Researcher: The target is a HigA family addiction module antidote protein from Pseudomonadota: MKMHNPPHPGEMIEGILEDLGLGIREFARALNVSPSTVQRLVACKAAISPEMAVKLAAVLGSTPAMWLRLQAAYDLGKAEENVDVSNLTKLYKPDPISLHS

The starting binder is this nanobody: QVQLVESGGGLVQPGGSLRLSCVASGFTTSGLILGSMGWFRQAPGKEREGLSLINLYTGLTTSYSDSVKGRFTISRDNAKNTVYLQMNSLKPEDTAVYYCVAIGFSDFSLSTYWGQGTQVTVSS

This is the structural model for those sequences.
Amino acid sequence: MKMHNPPHPGEMIEGILEDLGLGIREFARALNVSPSTVQRLVACKAAISPEMAVKLAAVLGSTPAMWLRLQAAYDLGKAEENVDVSNLTKLYKPDPISLHS
Amino acid sequence: QVQLVESGGGLVQPGGSLRLSCVASGFTTSGLILGSMGWFRQAPGKEREGLSLINLYTGLTTSYSDSVKGRFTISRDNAKNTVYLQMNSLKPEDTAVYYCVAIGFSDFSLSTYWGQGTQVTVSS
């Protein structure tokens, strides 16, 4: 079971919309985007762009940076799962390095 | 242990005013940062209706309801972790349970939190 990957931000946004009783069309109007744009976002087919983060912050609150951090956490989780670092060269630093065999 | 506690509801005559308050607690100890707070209401036999959210970082508001436009105003006091709903020119149609809502953020998630609600009754 993969417990280290956070859910895609689209799933969390969909959950918020359900909790608030907001439909896809209502949310699209609030964001001033097409309903298809919202559908792709909640279906996890699109990442939160900086432009979308500004809109999400204005409509649902918080800051654009916080919305981008949610996307970055998801992307980083995927990258850490898929990127093999065992064969990379560890450049020597002032501190002792004994991290990987 | 996140709690939202509403107050300020009650009985009021048509044309009157009320000010609701919602105090949020338990977010810091739960590792959550509040991004917004707001108000919803549910009248008897009707679906829950969103009224407004206020961004706790900017103070800007998003209004969802045309029926209360110009009559209800949301505001905040971040030092007290409190949001307010000023309700003016109240009508019998505003009779409902009013719920406080918050959207909270952590490093990996966002969630909604709801208060228990406060009753507002507008009648002569």
């Amino acid at each position: 079971m993969k417990m280290h990957n956070p859910p895609h931000p689209g799933e969390m946004i969909e959950g918020i919309l359900e909790d608030l009783g907001l439909g896809i069309r209502e949310f699209a109007r609030a964001l001033n985007v097409s309903p298809s744009t919202v559908q792709r976002l909640v279906a996890c087919k699109a990442a939160i762009s900086p432009e979308m983060a500004v809109k999400l912050a204005a409509v649902l609150g918080s800051t654009p940076a916080m919305w981008l951090r949610l996307q970055a956490a998801y992307d980083l989780g995927k990258a850490e799962e898929n990127v093999d670092v065992s064969n990379l060269t560890k450049l020597y630093k002032p501190d002792p390095i004994s991290l990987h065999s | 242990q996140v709690q939202l506690v509403e107050s300020g509801g009650g009985l009021v005559q048509p044309g009157g005013s009320l000010r609701l308050s919602c105090v949020a607690s338990g977010f810091t100890t739960s590792g959550l940062i509040l991004g917004s707070m707001g108000w919803f209401r549910q009248a008897p036999g009707k679906e829950r209706e969103g009224l407004s959210l206020i961004n706790l970082y900017t103070g800007l508001t998003t209004s969802y309801s045309d029926s209360v436009k110009g009559r209800f105003t949301i505001s905040r006091d971040n030092a007290k972790n409190t949001v307010y709903l000023q309700m003016n020119s109240l009508k019998p149609e505003d009779t409902a349970v009013y719920y406080c809502v918050a959207i909270g953020f952590s490093d990996f998630s966002l969630s909604t939190y709801w208060g228990q609600g406060t009753q507002v009754t507008v009648s002569s």

Where does it sit?

Modeller: Every structure and outcome here is a computed prediction, not a measurement. Numbering is sequential along each chain, with no antibody scheme.

The site is a largely helical, hydrophobic patch beside the target's G61 to T63 loop. From the binder's CDR3, I103, F105 and L110 together cover target M12, I16, L60, S62, M66 and W67, while T112 hydrogen bonds to target D19. Binder G35, S36 and N55 hydrogen bond to the target backbone at S62, L60 and A57, respectively. Framework residues F40 and W114 rest against target L20.

Researcher: What does N55F/S109V do to the binder?

Modeller: It ranks far worse, and no reliable pose emerges. In CDR2, N55 bonds to target A57 and lies against G61, whereas S109 in CDR3 only grazes the target. Phenylalanine is bulkier and cannot make that bond, a plausible cause, though the mutations are not separated.

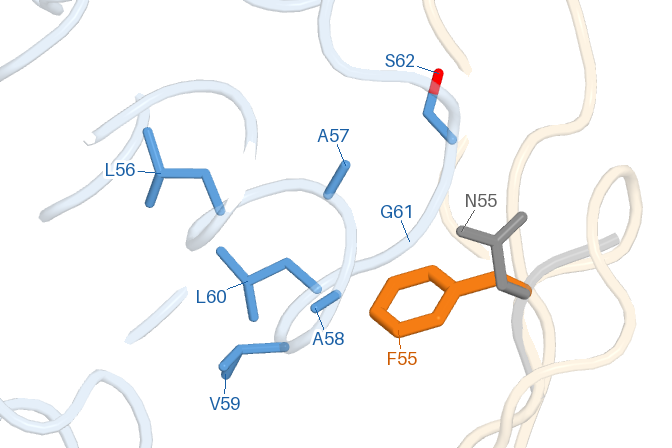
N55F is laid onto the earlier design's pose beside target L56 to S62, with the old side chain gray, the new one orange and target residues blue. The close-ups each come from a single predicted structure, whose polar contacts are dashed; the description keeps to bonds found in a majority of the models.

Researcher: And L53G, in CDR2?

Modeller: That is expected to hurt. L53 brushes target V59 and L60, while glycine keeps no consistent contact. The leucine may shelter the edge of the patch or steady its own strand.

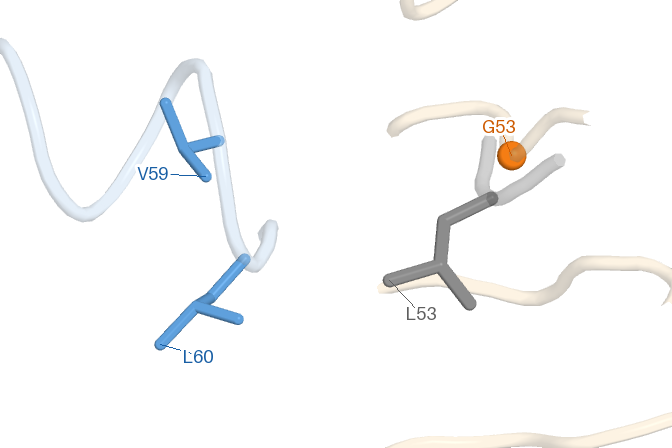
L53G is shown with target V59 and L60.

Researcher: How does N55T/F105Q fare?

Modeller: It ranks much lower, with no dependable placement. Threonine may be too short to reach the target backbone as N55 does, and glutamine puts a polar amide where F105 meets target M66 and W67. Either could be responsible.

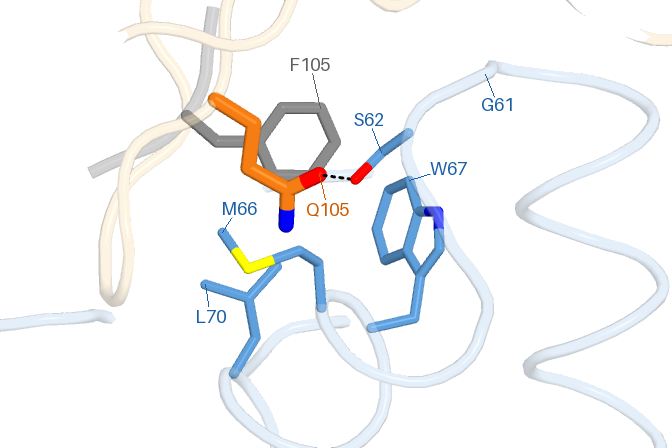
F105Q is shown with target G61, S62, M66, W67 and L70.

Researcher: What about F108L/T112V, both in CDR3?

Modeller: The pair is predicted to be deleterious, and its pose is uncertain. In the parent, still the starting design, F108 leans on target A73 and T112 contacts target I16 and D19. Valine lacks the hydroxyl for a hydrogen bond to D19, but this round cannot assign blame.

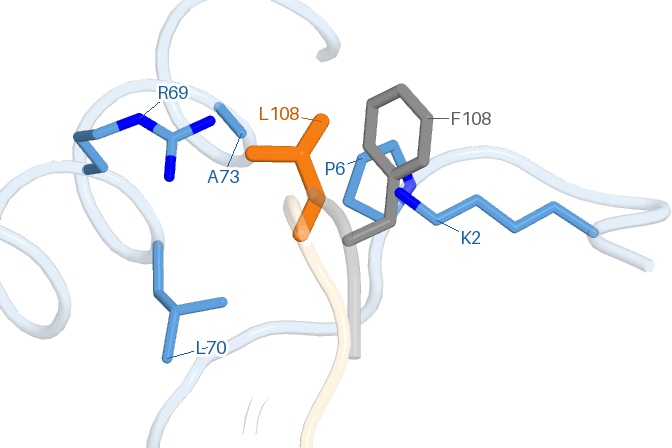
F108L appears among target K2, P6, R69, L70 and A73.

Researcher: And S36V/V101I/S111W?

Modeller: It ranks far lower, and the binder cannot be placed reliably. Valine removes the CDR1 hydroxyl that bonds to the backbone of target L60. V101 and S111 in CDR3 only skim target L20 and I16, and enlarging them could crowd the interface.

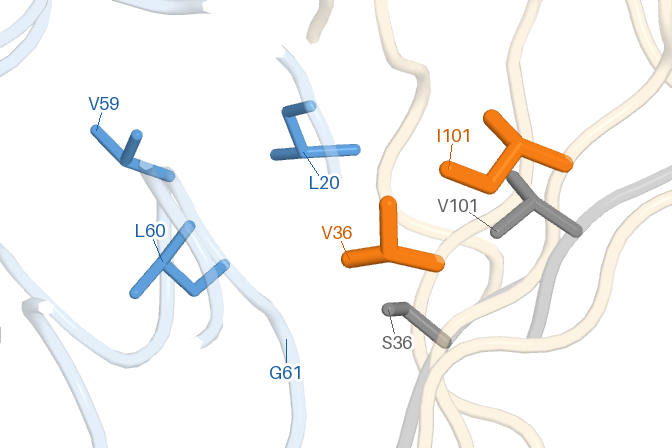
S36V and V101I are shown with target L20, V59, L60 and G61.

Researcher: What happens with S36G/L110I/S111R?

Modeller: This ranks higher and becomes the parent. I110 keeps leucine's contacts with target M12, I16 and W67 and adds L70. G36 gives up the bond to target L60, and R111 finds no steady partner. Elsewhere, binder T62 settles against target V59, while binder I103 leaves target I16. A better hydrophobic fit at 110 may outweigh the losses, although this round does not isolate it.

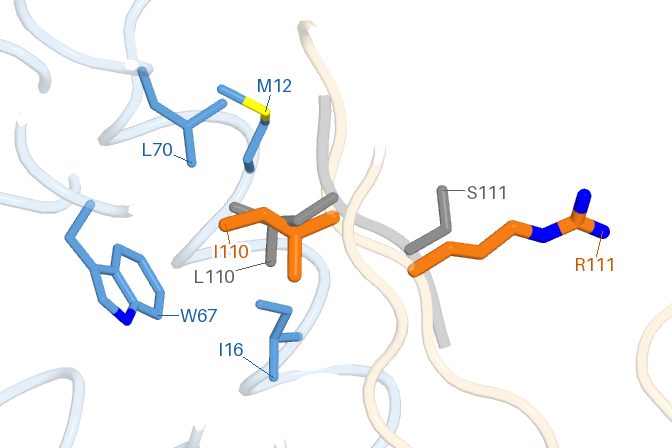
L110I and S111R are shown with target M12, I16, W67 and L70.

Researcher: On that parent, what does G35H/Y57K/F105I do?

Modeller: It is expected to hurt badly, and no trustworthy pose remains. All three original residues meet target S62: G35 through a bond between backbones, Y57 and F105 through packing. Adding bulk at the glycine while removing both rings probably spoils the fit around that loop.

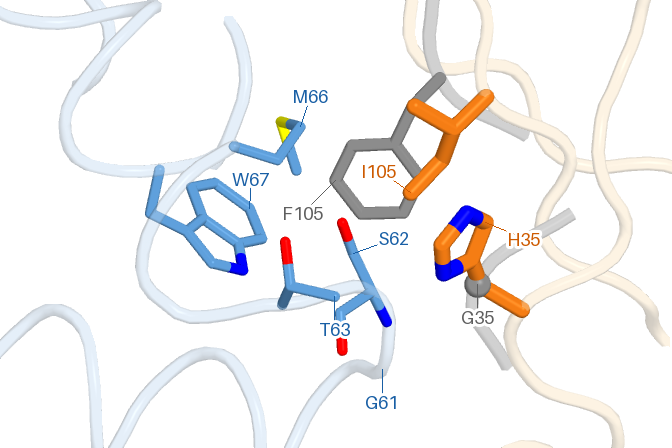
F105I and G35H appear beside target G61, S62, T63, M66 and W67.

Researcher: How about D107G/T112P?

Modeller: It ranks worse. Position 107 only grazes target L70 either way. Proline keeps threonine's contact with target D19 and adds I16, but binder I103 comes away from target L60. Glycine loosens a backbone, while proline restricts it and has no amide hydrogen, so CDR3 may change shape.

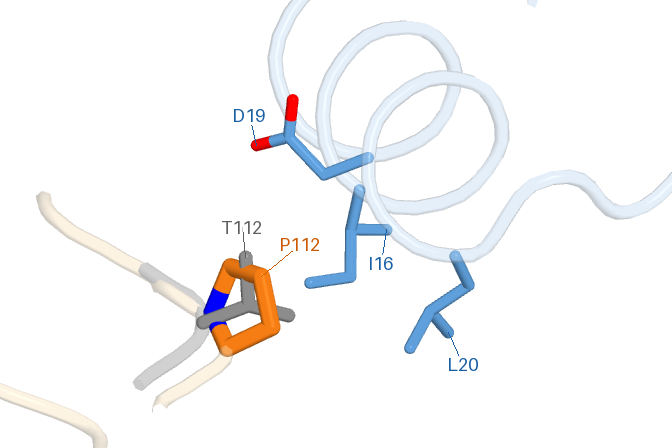
T112P is shown with target I16, D19 and L20.

Researcher: And G36S/T112A?

Modeller: That is predicted to be beneficial, and both mutations carry forward. S36 restores the hydrogen bond to target L60. A112 sits against target D19 and bonds to it through its own backbone. Binder R111 now forms a salt bridge with D19 and I103 regains target I16, though F108 leaves target A73. The small alanine may let CDR3 settle against the aspartate, but the serine could share the credit.

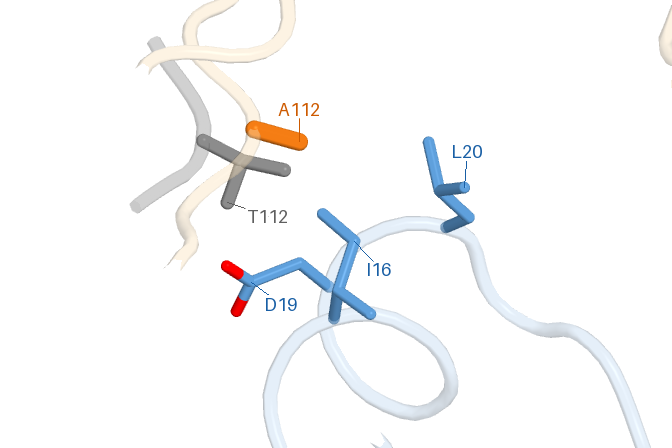
T112A is shown with target I16, D19 and L20.

Researcher: What does A112L do?

Modeller: It ranks far below the new parent. Leucine reaches target I16 and L20, but the backbone bond and R111's salt bridge to target D19 both disappear. Binder I103 also loses target I16, and N55 loses target G61. The larger side chain seems to displace its neighbours, so added hydrophobic contact is a poor trade here.

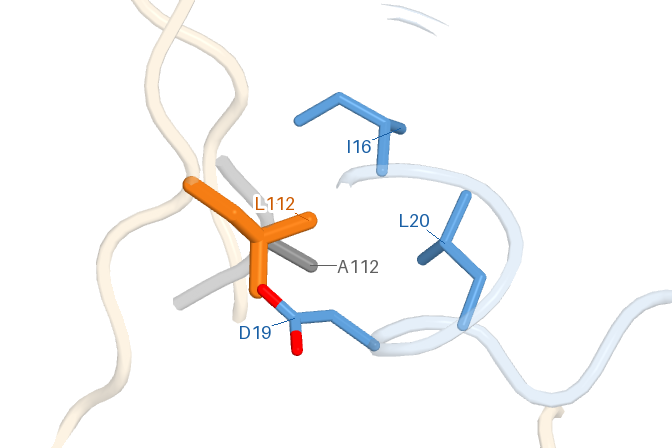
A112L is shown with target I16, D19 and L20.

Researcher: And the reversion I110L?

Modeller: It is predicted to be strongly deleterious. Leucine still meets target M12, I16 and W67, exchanging L70 for I13, and binder F105 picks up target L70. Those modest shifts do not explain so large a drop. Isoleucine branches closer to the backbone, which may suit the pocket or the loop's conformation better.

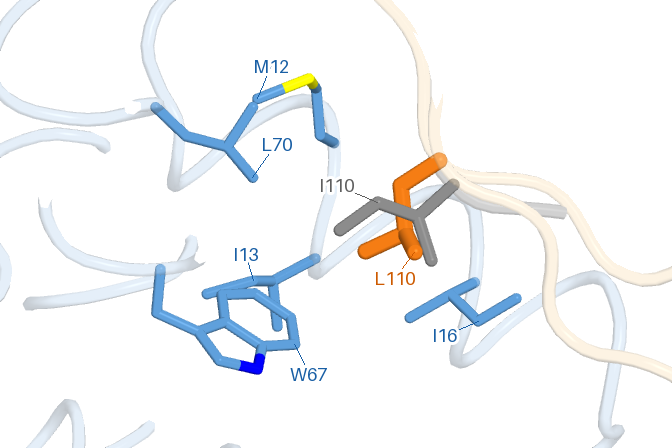
I110L appears among target M12, I13, I16, W67 and L70.

Researcher: Where does S36P/L53F/F108Y land?

Modeller: It ranks much worse, without a credible pose. Proline cannot supply serine's bond to target L60, phenylalanine adds bulk near target V59, and tyrosine adds a hydroxyl to the ring now resting on target P7. Their individual costs are unknown.

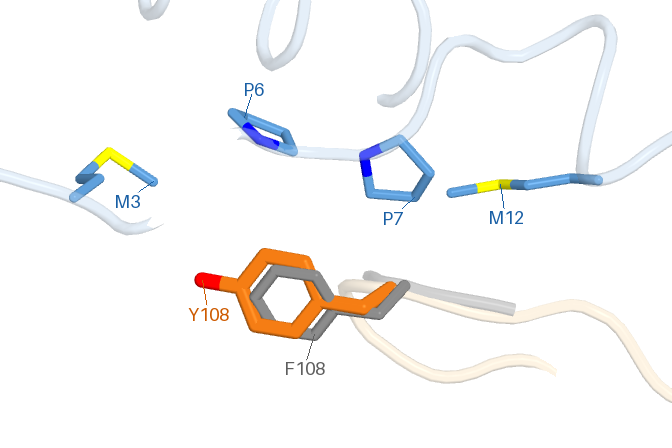
F108Y is laid onto the earlier design's pose near target M3, P6, P7 and M12.

Researcher: What about I103Q/S106A/R111S, all in CDR3?

Modeller: Together they are expected to hurt greatly, and the placement becomes unclear. Glutamine brings a polar group to where I103 meets target I16 and L60, and serine cannot replace R111's salt bridge with target D19. S106 only brushes target L70, so it seems the least likely culprit.

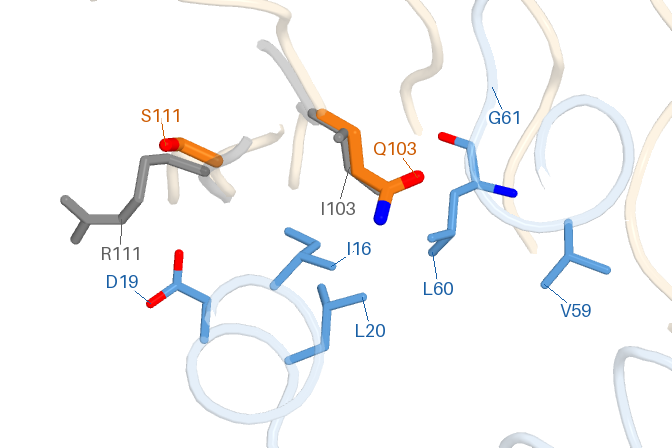
I103Q and R111S are laid onto the earlier design's pose with target I16, D19, L20, V59, L60 and G61.

Researcher: And F105V alone?

Modeller: It ranks far lower. The parent's ring spans target G61, S62 and W67, whereas valine meets S62 and M66. Binder G35 and N55 both lose their bonds to the S62 backbone, and N55 also leaves G61. Binder F108 regains target A73, which does not compensate. The ring apparently helps seat the neighbouring CDRs as well as filling its own space.

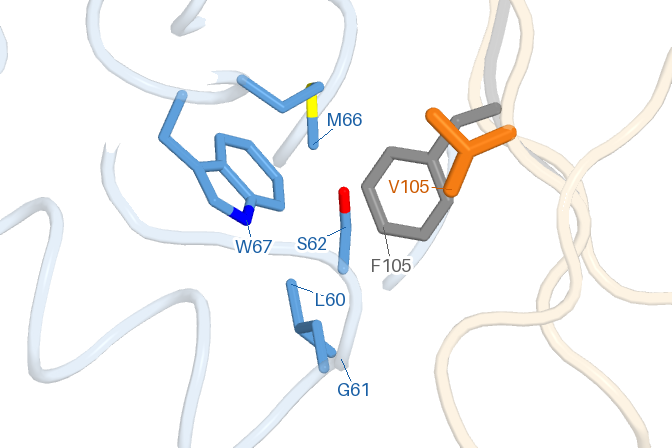
F105V is shown with target L60, G61, S62, M66 and W67.

Researcher: How does F108L do alone?

Modeller: It is expected to help, and the variant becomes the parent. F108 rests on target P7, while leucine only skims P7 and M12. The parent's salt bridge from D107 to target R69 goes, as does I110's contact with target L70, so the contacts do not explain the gain. The result casts suspicion on T112V in the earlier pairing, though that round had a different parent.

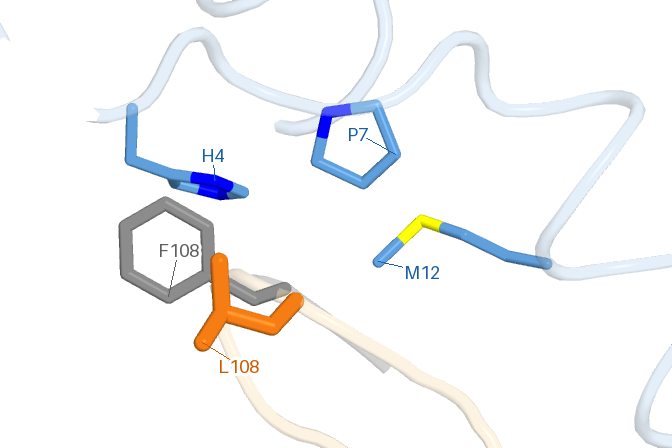
F108L is shown with target H4, P7 and M12.

Researcher: And I103V/S106E?

Modeller: That ranks far worse. The shorter valine keeps target I16 but no longer reaches L60, and glutamate loses serine's light contact with target M12 and L70. Binder W114 gains a bond to the backbone of target D19, but R111's salt bridge breaks. An underfilled hydrophobic patch, the added negative charge or both could be the cause.

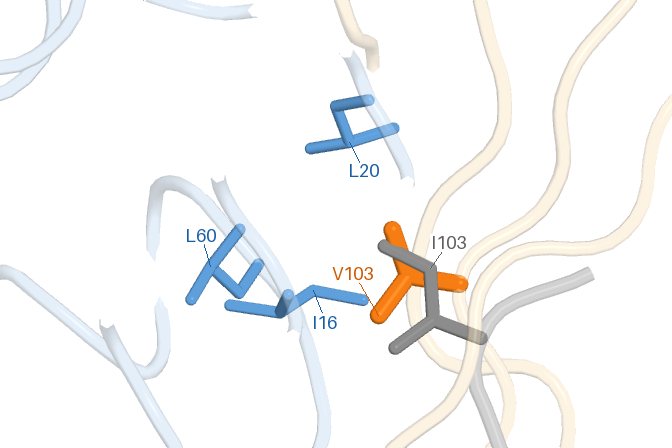
I103V is shown with target I16, L20 and L60.

Researcher: Which design ranks best overall?

Modeller: The one carrying F108L/L110I/S111R/T112A, which ranks far above the start and has a confidently predicted interface: QVQLVESGGGLVQPGGSLRLSCVASGFTTSGLILGSMGWFRQAPGKEREGLSLINLYTGLTTSYSDSVKGRFTISRDNAKNTVYLQMNSLKPEDTAVYYCVAIGFSDLSIRAYWGQGTQVTVSS

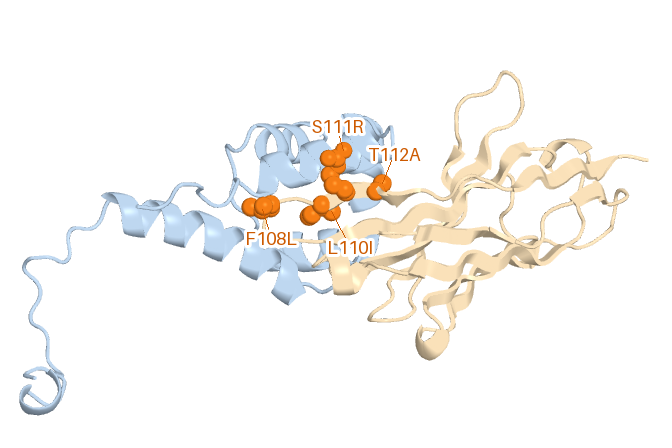
The whole final complex is shown with the target pale blue, the binder pale orange and the side chains that differ from the start as orange spheres.

Researcher: So what does this target want from a binder?

Modeller: The predictions favor precisely shaped hydrophobic side chains over target M12, I16, L60, M66 and W67. Single mutations support phenylalanine over valine at binder 105 and isoleucine over leucine at 110. They also favor leucine over glycine at 53 and over phenylalanine at 108. Isoleucine looks preferable at 103, though it changes only in combinations. Binder F40 and W114 cover target L20 but are never varied.

Around that core, the favored design bonds to the target backbone through G35, S36 and N55, and engages target D19 with a positive R111 and a small A112. The predictions argue against bulk at binder 112 and against losing the ring at 105. More tentatively, they discourage proline at 36 or 112, polar residues at 103 or 105, and large side chains at 35 or 55.